Researcher: The target is a flavodoxin family protein from Bacillaceae.

Target sequence: MKVARILTCNKVIVLYSLKGNTRGMLDEINLNNYDFIDISKCENLNLTQYETVLIGTSTYGRGVPPKPFFKFKNELLKLNNKKIGLFGSGNSHYEHYCGALDLLEELLNENNEILFKYKFESYPNKRAKEEFYKLMKEWCDD

Starting binder: QEELFDAALEDLKDFVDEGFSYTDKELEQYVDFLAVIFERRGLPRLTRRLRAQLRRIRARRRRRRR

A model of the two together, with the target as the first chain:
Amino acid sequence: MKVARILTCNKVIVLYSLKGNTRGMLDEINLNNYDFIDISKCENLNLTQYETVLIGTSTYGRGVPPKPFFKFKNELLKLNNKKIGLFGSGNSHYEHYCGALDLLEELLNENNEILFKYKFESYPNKRAKEEFYKLMKEWCDD
Amino acid sequence: QEELFDAALEDLKDFVDEGFSYTDKELEQYVDFLAVIFERRGLPRLTRRLRAQLRRIRARRRRRRR
Repeated sequence: MKVARILTCNKVIVLYSLKGNTRGMLDEINLNNYDFIDISKCENLNLTQYETVLIGTSTYGRGVPPKPFFKFKNELLKLNNKKIGLFGSGNSHYEHYCGALDLLEELLNENNEILFKYKFESYPNKRAKEEFYKLMKEWCDD
Repeated sequence: QEELFDAALEDLKDFVDEGFSYTDKELEQYVDFLAVIFERRGLPRLTRRLRAQLRRIRARRRRRRR
């Protein structure tokens, strides 16, 4: 068998991380098998080719996802029979800690499998990174 | 759960009252996002409250432009 063509990934990470807190969770993850999309910089979003979609985002207001998730609502709703992982940084002093993840779960869970929803405080510490690494190995490893 | 949805309704008010720079289109996108969730949960009363709140915000913006 010859592998002579450029292979597209079947896994993607969609990230919104202005301060770098949510991005920092990926520091110790092998990303070679993932496409990467910074949703804050997209003009177009098409996720239908992927089998696994990880969404990392911070929460704003009392529990609101960032604006790009509203802009791309229909593109997110096209996801069907996918494996979805949710992760993101928040501040536990706010009324609805990491509420963006809860709303995204509500949007996506009817037609997809939610593999995990991992919430962490501010910049991820060593324990949070180890826990997330284990989730990735359990649910997203080939 | 109901507390999450009530918080989402309050966030719409906060977007306007606290001076967030959201356009009418962005507010409509947020409302449409939440409406999908509310309809799936069988909560059309919350959808009606959400759209009524959006109408009041847009009416207030039109009066300020005049």

Modeller: All structures and outcomes here are predicted; none is measured.

Researcher: The first variant puts aspartate in place of both the binder's Gln29, which touches the target's Phe70, and its Phe33, which nestles among Pro65, Phe69, Phe70, Lys73, Leu104 and Leu107. Would dropping it mean missing a better binder?

Modeller: No, predicted binding falls sharply from the start, our reference, and no reliable pose emerges. Burying a charge in that greasy pocket is probably costly, though the changes aren't separated.

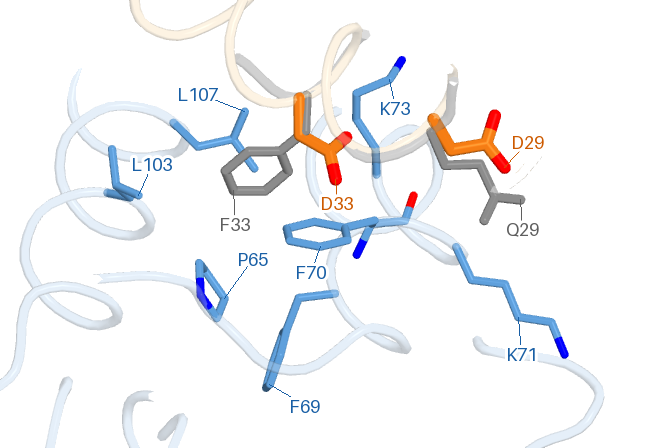
Asp29 and Asp33 overlaid on the earlier pose near the target's Phe69, Phe70 and Leu107, with old side chains gray, new ones orange and target residues blue. In every panel, a dashed line is a polar contact in that particular model; some don't hold up in repeat predictions, and the text doesn't count them.

Researcher: Binder Leu4 touches the target's Asp102 and Leu103; Ile37 touches Leu103, Glu106 and Leu107. Briefly: methionine in place of Leu4, arginine in place of Ile37, and binding?

Modeller: Little predicted effect, so the reference stays. Met4 finds no stable contact, while Arg37 keeps Leu103 and forms a salt bridge with Glu106, perhaps offsetting lost packing.

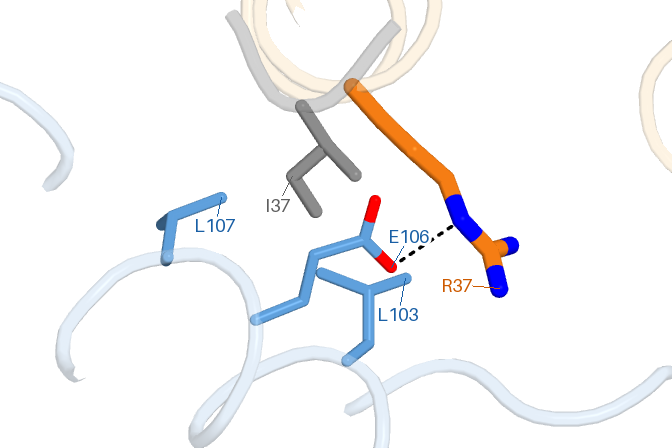
Arginine replacing Ile37, beside the target's Leu103, Glu106 and Leu107.

Researcher: Binder Gln1 and Asp32 just graze the target's Glu106 and Lys73, respectively. With aspartate in place of Gln1 and serine in place of Asp32, would binding suffer?

Modeller: Yes, badly, in the prediction. Asp1 has no stable contact and Ser32 still grazes Lys73. Such small contact differences don't explain the drop.

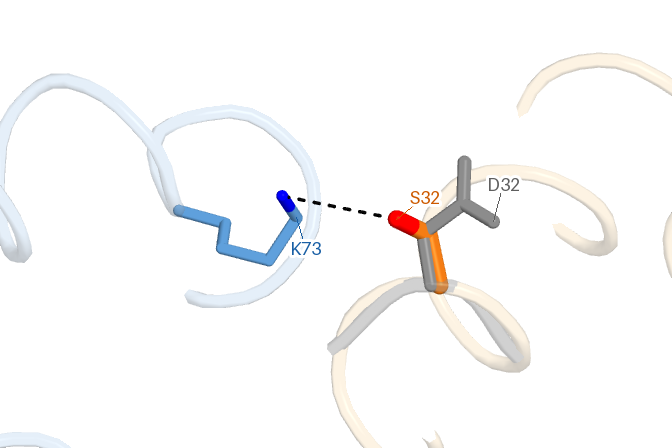
Serine replacing Asp32, near the target's Lys73.

Researcher: Binder Glu26 forms a salt bridge with the target's Lys67, and Gln29 touches Phe70. Does arginine in place of Glu26, with tyrosine in place of Gln29, gain or lose affinity?

Modeller: It is predicted to lose heavily, leaving the pose uncertain. The charge reversal plausibly turns attraction to Lys67 into repulsion, though the tyrosine may contribute.

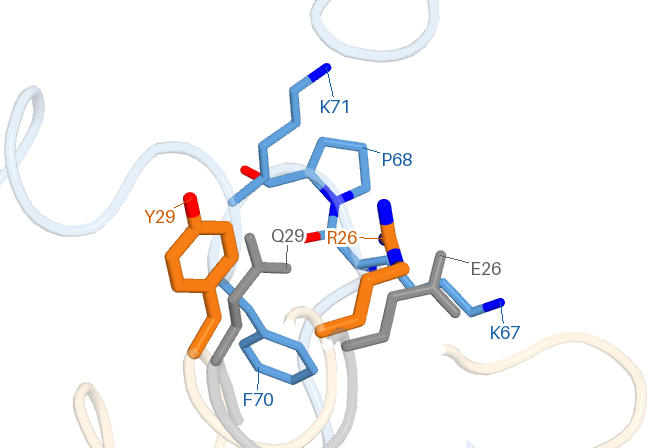
Arg26 and Tyr29 overlaid on the earlier pose, near the target's Lys67, Phe70 and Lys71.

Researcher: Binder Phe33 fills its pocket, and Arg41 pairs with the target's Glu106. Does arginine in place of Phe33, plus tyrosine in place of Arg41, reduce affinity?

Modeller: Yes, predicted affinity drops steeply, with no dependable pose. The pocket probably dislikes either charge, and tyrosine cannot supply Arg41's salt bridge.

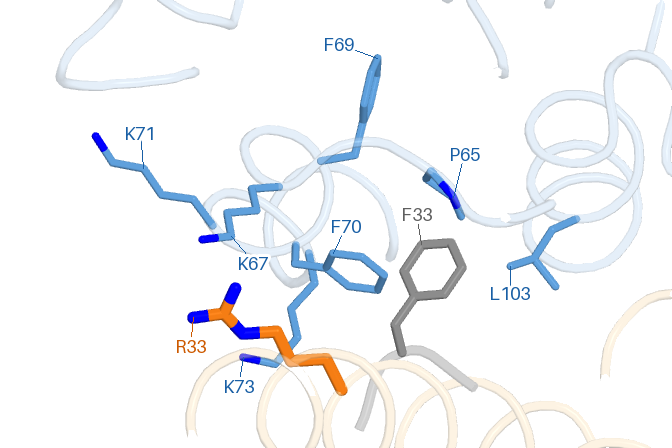
Arginine replacing Phe33, near the target's Pro65, Phe69, Phe70 and Lys73.

Researcher: Next come serine in place of Glu3, which grazes the target's His96, and glutamate in place of Asp11, which touches Arg62 and Val64 and hydrogen-bonds to the Arg62 and Gly63 backbone. Would dropping this variant mean missing a better binder?

Modeller: Yes, keep it; predicted binding improves, and it becomes the reference. Ser3 still grazes His96. Glu11 retains Val64 and the Arg62 backbone bond and reaches Gly61, while binder Leu4 gains the target's Gly63, His96 and Gly99. The first helix may sit more snugly, through either change.

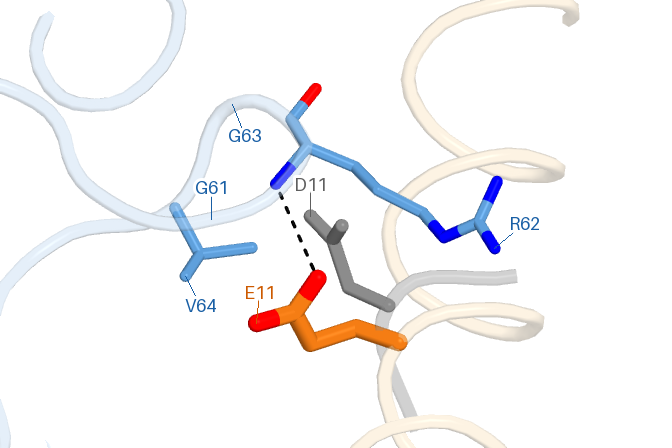
Glutamate replacing Asp11, beside the target's loop from Gly61 to Val64.

Researcher: Binder Ser3 grazes the target's His96, and Tyr22 lies against Lys67 and Phe70. Briefly: tryptophan in place of Ser3, glutamate in place of Tyr22, and binding?

Modeller: Greatly impaired, the prediction says. Trp3 rests on His96, and Glu22 pairs with Lys67 but gives up Phe70. Binder Leu4 loses its recent gains. The new salt bridge apparently cannot repay the lost packing.

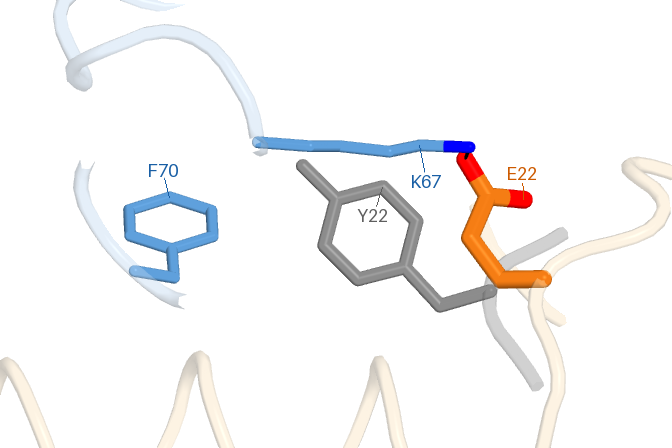
Glutamate replacing Tyr22, by the target's Lys67 and Phe70.

Researcher: Binder Ala7 touches the target's His96, and Tyr22 covers Lys67 and Phe70. With glutamate in place of Ala7 and glutamine in place of Tyr22, would binding suffer?

Modeller: Yes, modelled binding suffers severely. Glu7 keeps His96 but approaches the target's Glu95, a like charge, and Gln22 has no lasting contact. Repulsion and the missing ring could both matter.

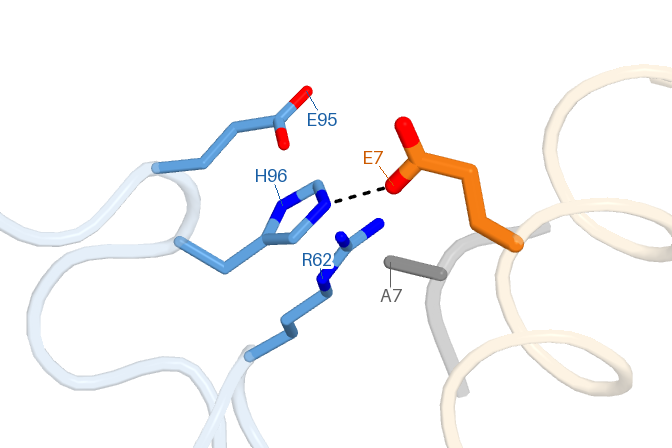
Glutamate replacing Ala7, near the target's Arg62, Glu95 and His96.

Researcher: Binder Glu26 and Arg41 pair with the target's Lys67 and Glu106, respectively. Does aspartate in place of Glu26, with phenylalanine in place of Arg41, gain or lose affinity?

Modeller: It loses predicted affinity. Asp26 preserves its salt bridge, whereas Phe41 merely leans on Glu106, making the missing positive charge the likelier cause. Binder Leu4 also leaves the target's Gly63 and Gly99.

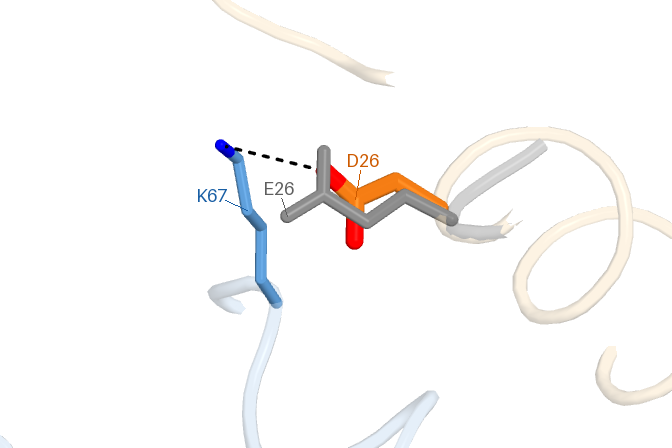
Aspartate replacing Glu26, beside the target's Lys67.

Researcher: In the binder's loop, Phe20 has no regular target contact, while Tyr22 touches the target's Lys67 and Phe70. Does proline in place of Phe20, plus tryptophan in place of Tyr22, reduce affinity?

Modeller: No, predicted affinity increases, and this becomes the reference. Trp22 keeps both partners, Pro20 stays clear of the target, and binder Glu11 gains a salt bridge with the target's Arg62. The larger ring may cover its partners better, or proline may stiffen the loop; neither is tried alone.

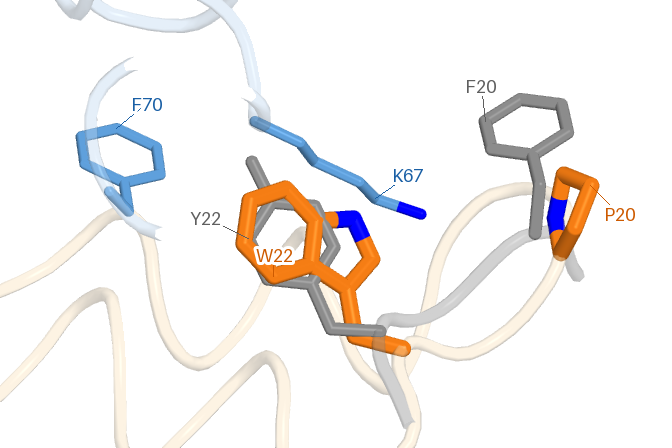
Trp22 and Pro20 replacing tyrosine and phenylalanine, with the target's Lys67 and Phe70.

Researcher: Consider tyrosine in place of Phe5, which touches the target's Leu103 and Glu106, and asparagine in place of Asp32, now against Lys73. Would dropping that mean missing a better binder?

Modeller: No, drop it; predicted binding declines. Tyr5 keeps Leu103 and hydrogen-bonds to Glu106, but Asn32 only brushes Lys73. Losing the negative charge beside that lysine may outweigh the new bond.

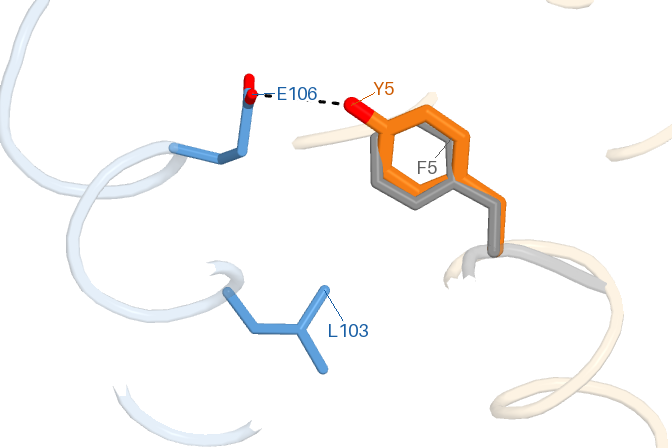
Tyrosine replacing Phe5, beside the target's Leu103 and Glu106.

Researcher: Binder Ala7 now skims the target's Arg62 and His96, and Tyr30 rests on Val64 and Phe70. Briefly: aspartate in place of Ala7, methionine in place of Tyr30, and binding?

Modeller: It is predicted to weaken. Asp7 hydrogen-bonds to His96 but sits near the target's Glu95, and Met30 keeps only Phe70. Charge repulsion and thinner packing are both plausible causes.

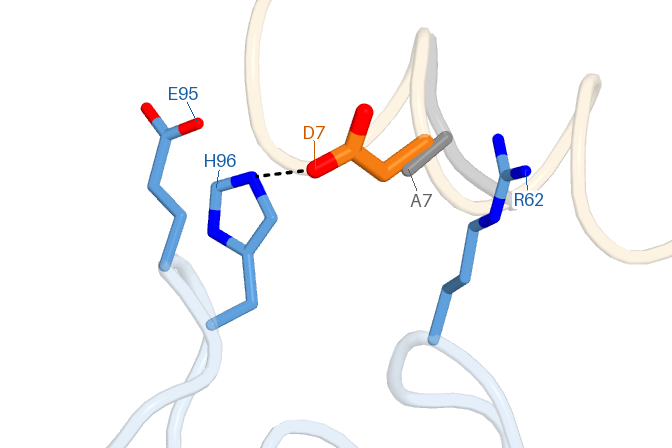
Aspartate replacing Ala7, near the target's Arg62, Glu95 and His96.

Researcher: Neither binder Asp17 nor Ser21 consistently touches the target now. With asparagine in place of Asp17 and aspartate in place of Ser21, would binding suffer?

Modeller: No, it is expected to hold steady, and the reference stays. Asn17 remains out of contact and Asp21 just brushes the target's Lys67, probably too peripheral to matter.

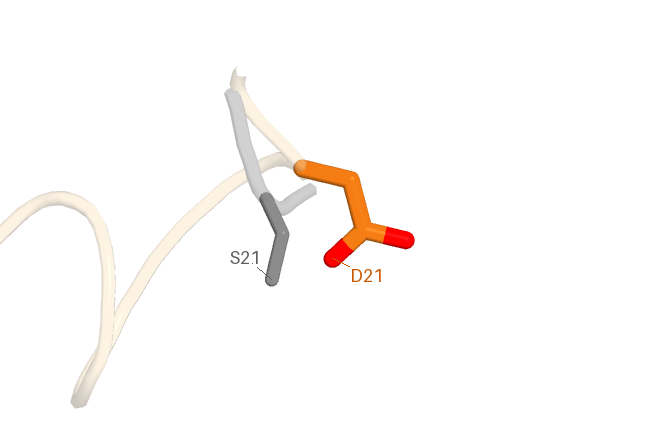
Aspartate replacing Ser21, with no target residue close enough to draw.

Researcher: Binder Ala7 skims the target's Arg62 and His96, while Glu39 has no stable contact. Does aspartate in place of Ala7, with arginine in place of Glu39, gain or lose affinity?

Modeller: It loses a great deal of predicted affinity. Asp7 again bonds to His96 near Glu95, and binder Leu4 leaves the target's Gly63 and Gly99, suggesting the acid unsettles this helix. Arg39 finds no partner, so contacts don't explain the steeper fall.

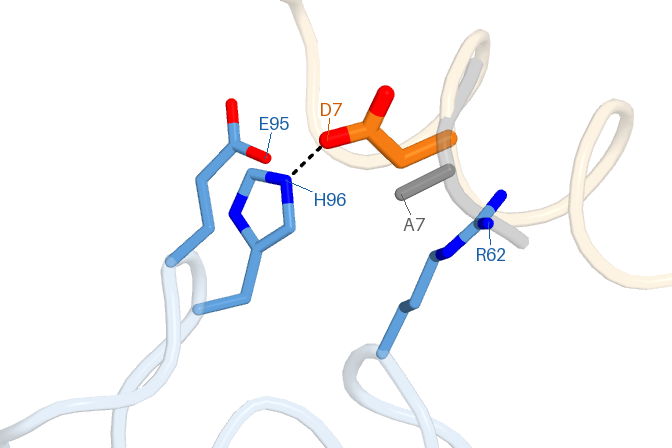
Aspartate replacing Ala7, with the target's Arg62, Glu95 and His96.

Researcher: Binder Tyr30 spans the target's Val64 and Phe70, and Arg41 pairs with Glu106. Does methionine in place of Tyr30, plus threonine in place of Arg41, reduce affinity?

Modeller: Yes, computed affinity decreases sharply. Met30 misses Val64, and short, neutral Thr41 scarcely reaches Glu106. Every variant replacing Arg41 so far fares worse, which suggests its charge matters, although each carries another change.

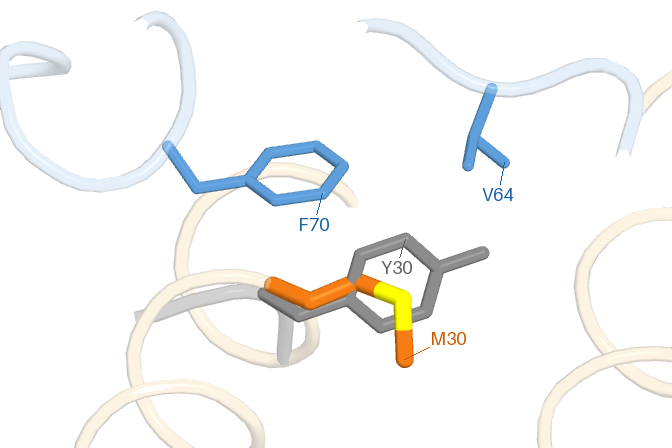
Methionine replacing Tyr30, by the target's Val64 and Phe70.

Researcher: Now take tyrosine in place of Phe5, which meets the target's Leu103 and Glu106, with methionine in place of Tyr30, on Val64 and Phe70. Would dropping it mean missing a better binder?

Modeller: No, predicted binding declines. Tyr5 only brushes Glu106, Met30 holds just Phe70, and binder Leu4 slips off the target's Gly63 and Gly99. Reduced hydrophobic packing is a likely reason.

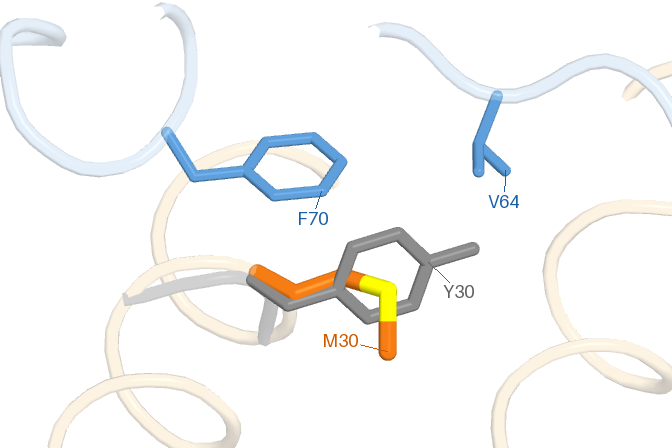
Methionine replacing Tyr30, near the target's Val64 and Phe70.

Researcher: Binder Ser3 now hydrogen-bonds through its backbone to the target's His96, and Phe33 occupies its pocket. Briefly: glutamine in place of Ser3, tryptophan in place of Phe33, and binding?

Modeller: Much weaker, by prediction. Gln3 loses His96. Trp33 bonds to the target's Phe69 backbone and reaches Leu103, but loses Pro65, while binder Leu4 leaves both glycines. The bulkier ring may shift the binder, though the glutamine could also be responsible.

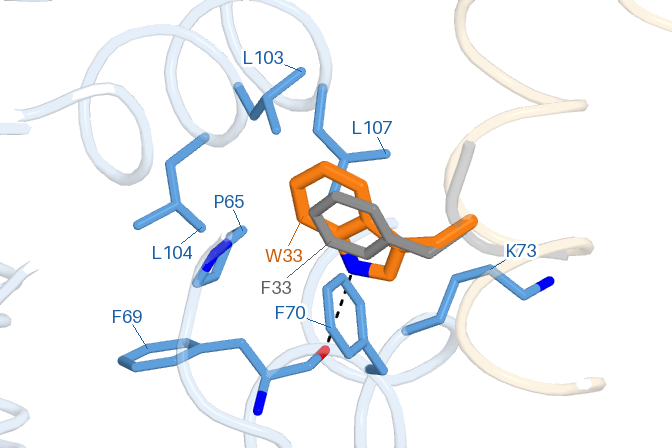
Tryptophan replacing Phe33, among the target's Pro65, Phe69, Phe70, Leu103 and Leu107.

Researcher: Binder Leu4 touches the target's Gly63, His96, Gly99, Asp102 and Leu103; Val36 touches Leu77 and Leu107. With alanine in place of Leu4 and isoleucine in place of Val36, would binding suffer?

Modeller: Yes, predicted binding suffers greatly. Ala4 retains only Leu103, and Ile36 trades Leu107 for Lys73. Alanine is probably too small for the hollow by the glycines, though its effect isn't isolated.

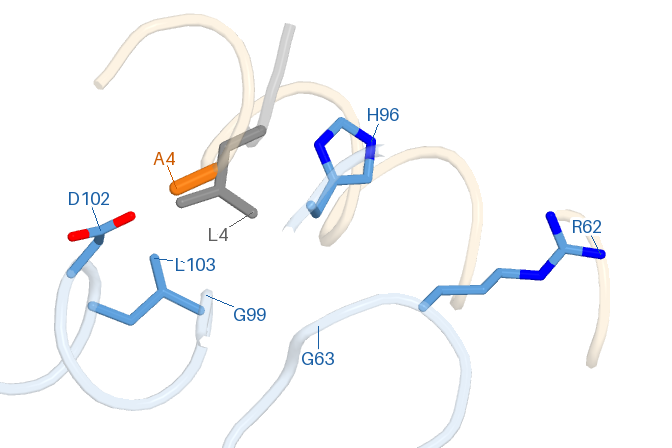
Alanine replacing Leu4, near the target's Gly63, His96, Gly99 and Leu103.

Researcher: Binder Gln29 touches the target's Phe70 and Lys71, and Tyr30 touches Val64 and Phe70. Does tryptophan in place of Gln29, with methionine in place of Tyr30, gain or lose affinity?

Modeller: Neither, in the prediction, so the reference stays. Trp29 keeps both partners, and this time Met30 does too. Methionine may be tolerable when it reaches Val64, or the tryptophan may compensate.

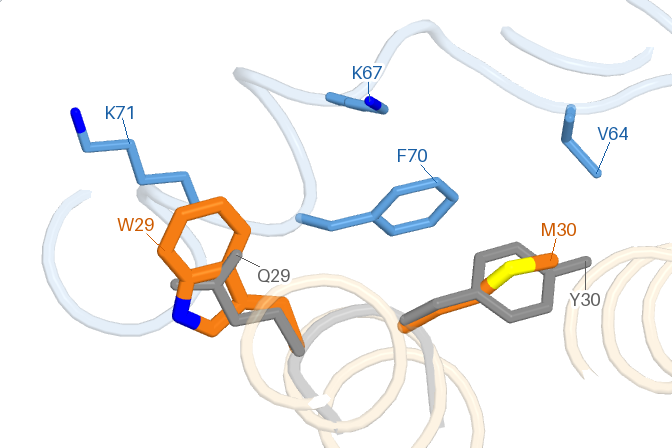
Trp29 and Met30 replacing glutamine and tyrosine, by the target's Val64, Phe70 and Lys71.

Researcher: Which design is best overall?

Modeller: The one carrying Ser3, Glu11, Pro20 and Trp22. It is predicted to bind far better than the start, with a confidently modelled interface.

Final binder: QESLFDAALEELKDFVDEGPSWTDKELEQYVDFLAVIFERRGLPRLTRRLRAQLRRIRARRRRRRR

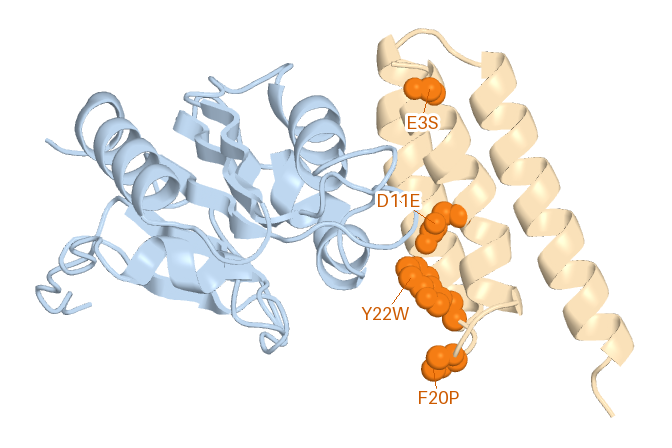
The final complex, with the target pale blue, the binder pale orange and changed side chains as orange spheres.

Researcher: What does this target want from a binder?

Modeller: The predictions favor a hydrophobic center edged with complementary charges, though paired changes make individual preferences tentative. Binder Phe33 fills the pocket around the target's Phe69, Phe70 and Leu107, with Val36 and Ile37 alongside. Binder Leu4 sits by the target's Gly63 and Gly99, contacts that many poorer variants lose, and Phe5 covers Leu103. Aromatic rings suit binder positions 22 and 30, against the target's Phe70.

Around the edge, they favor binder Glu11 and Asp14 by the target's Arg62, acids at 26 and 32 by Lys67 and Lys73, and arginines at 40 and 41 by Glu110 and Glu106. They argue against charge or extra bulk at binder position 33, an acid at 7, a large residue at 3, shrinking Leu4, and giving up the ring at 22 or the charges at 26 and 41.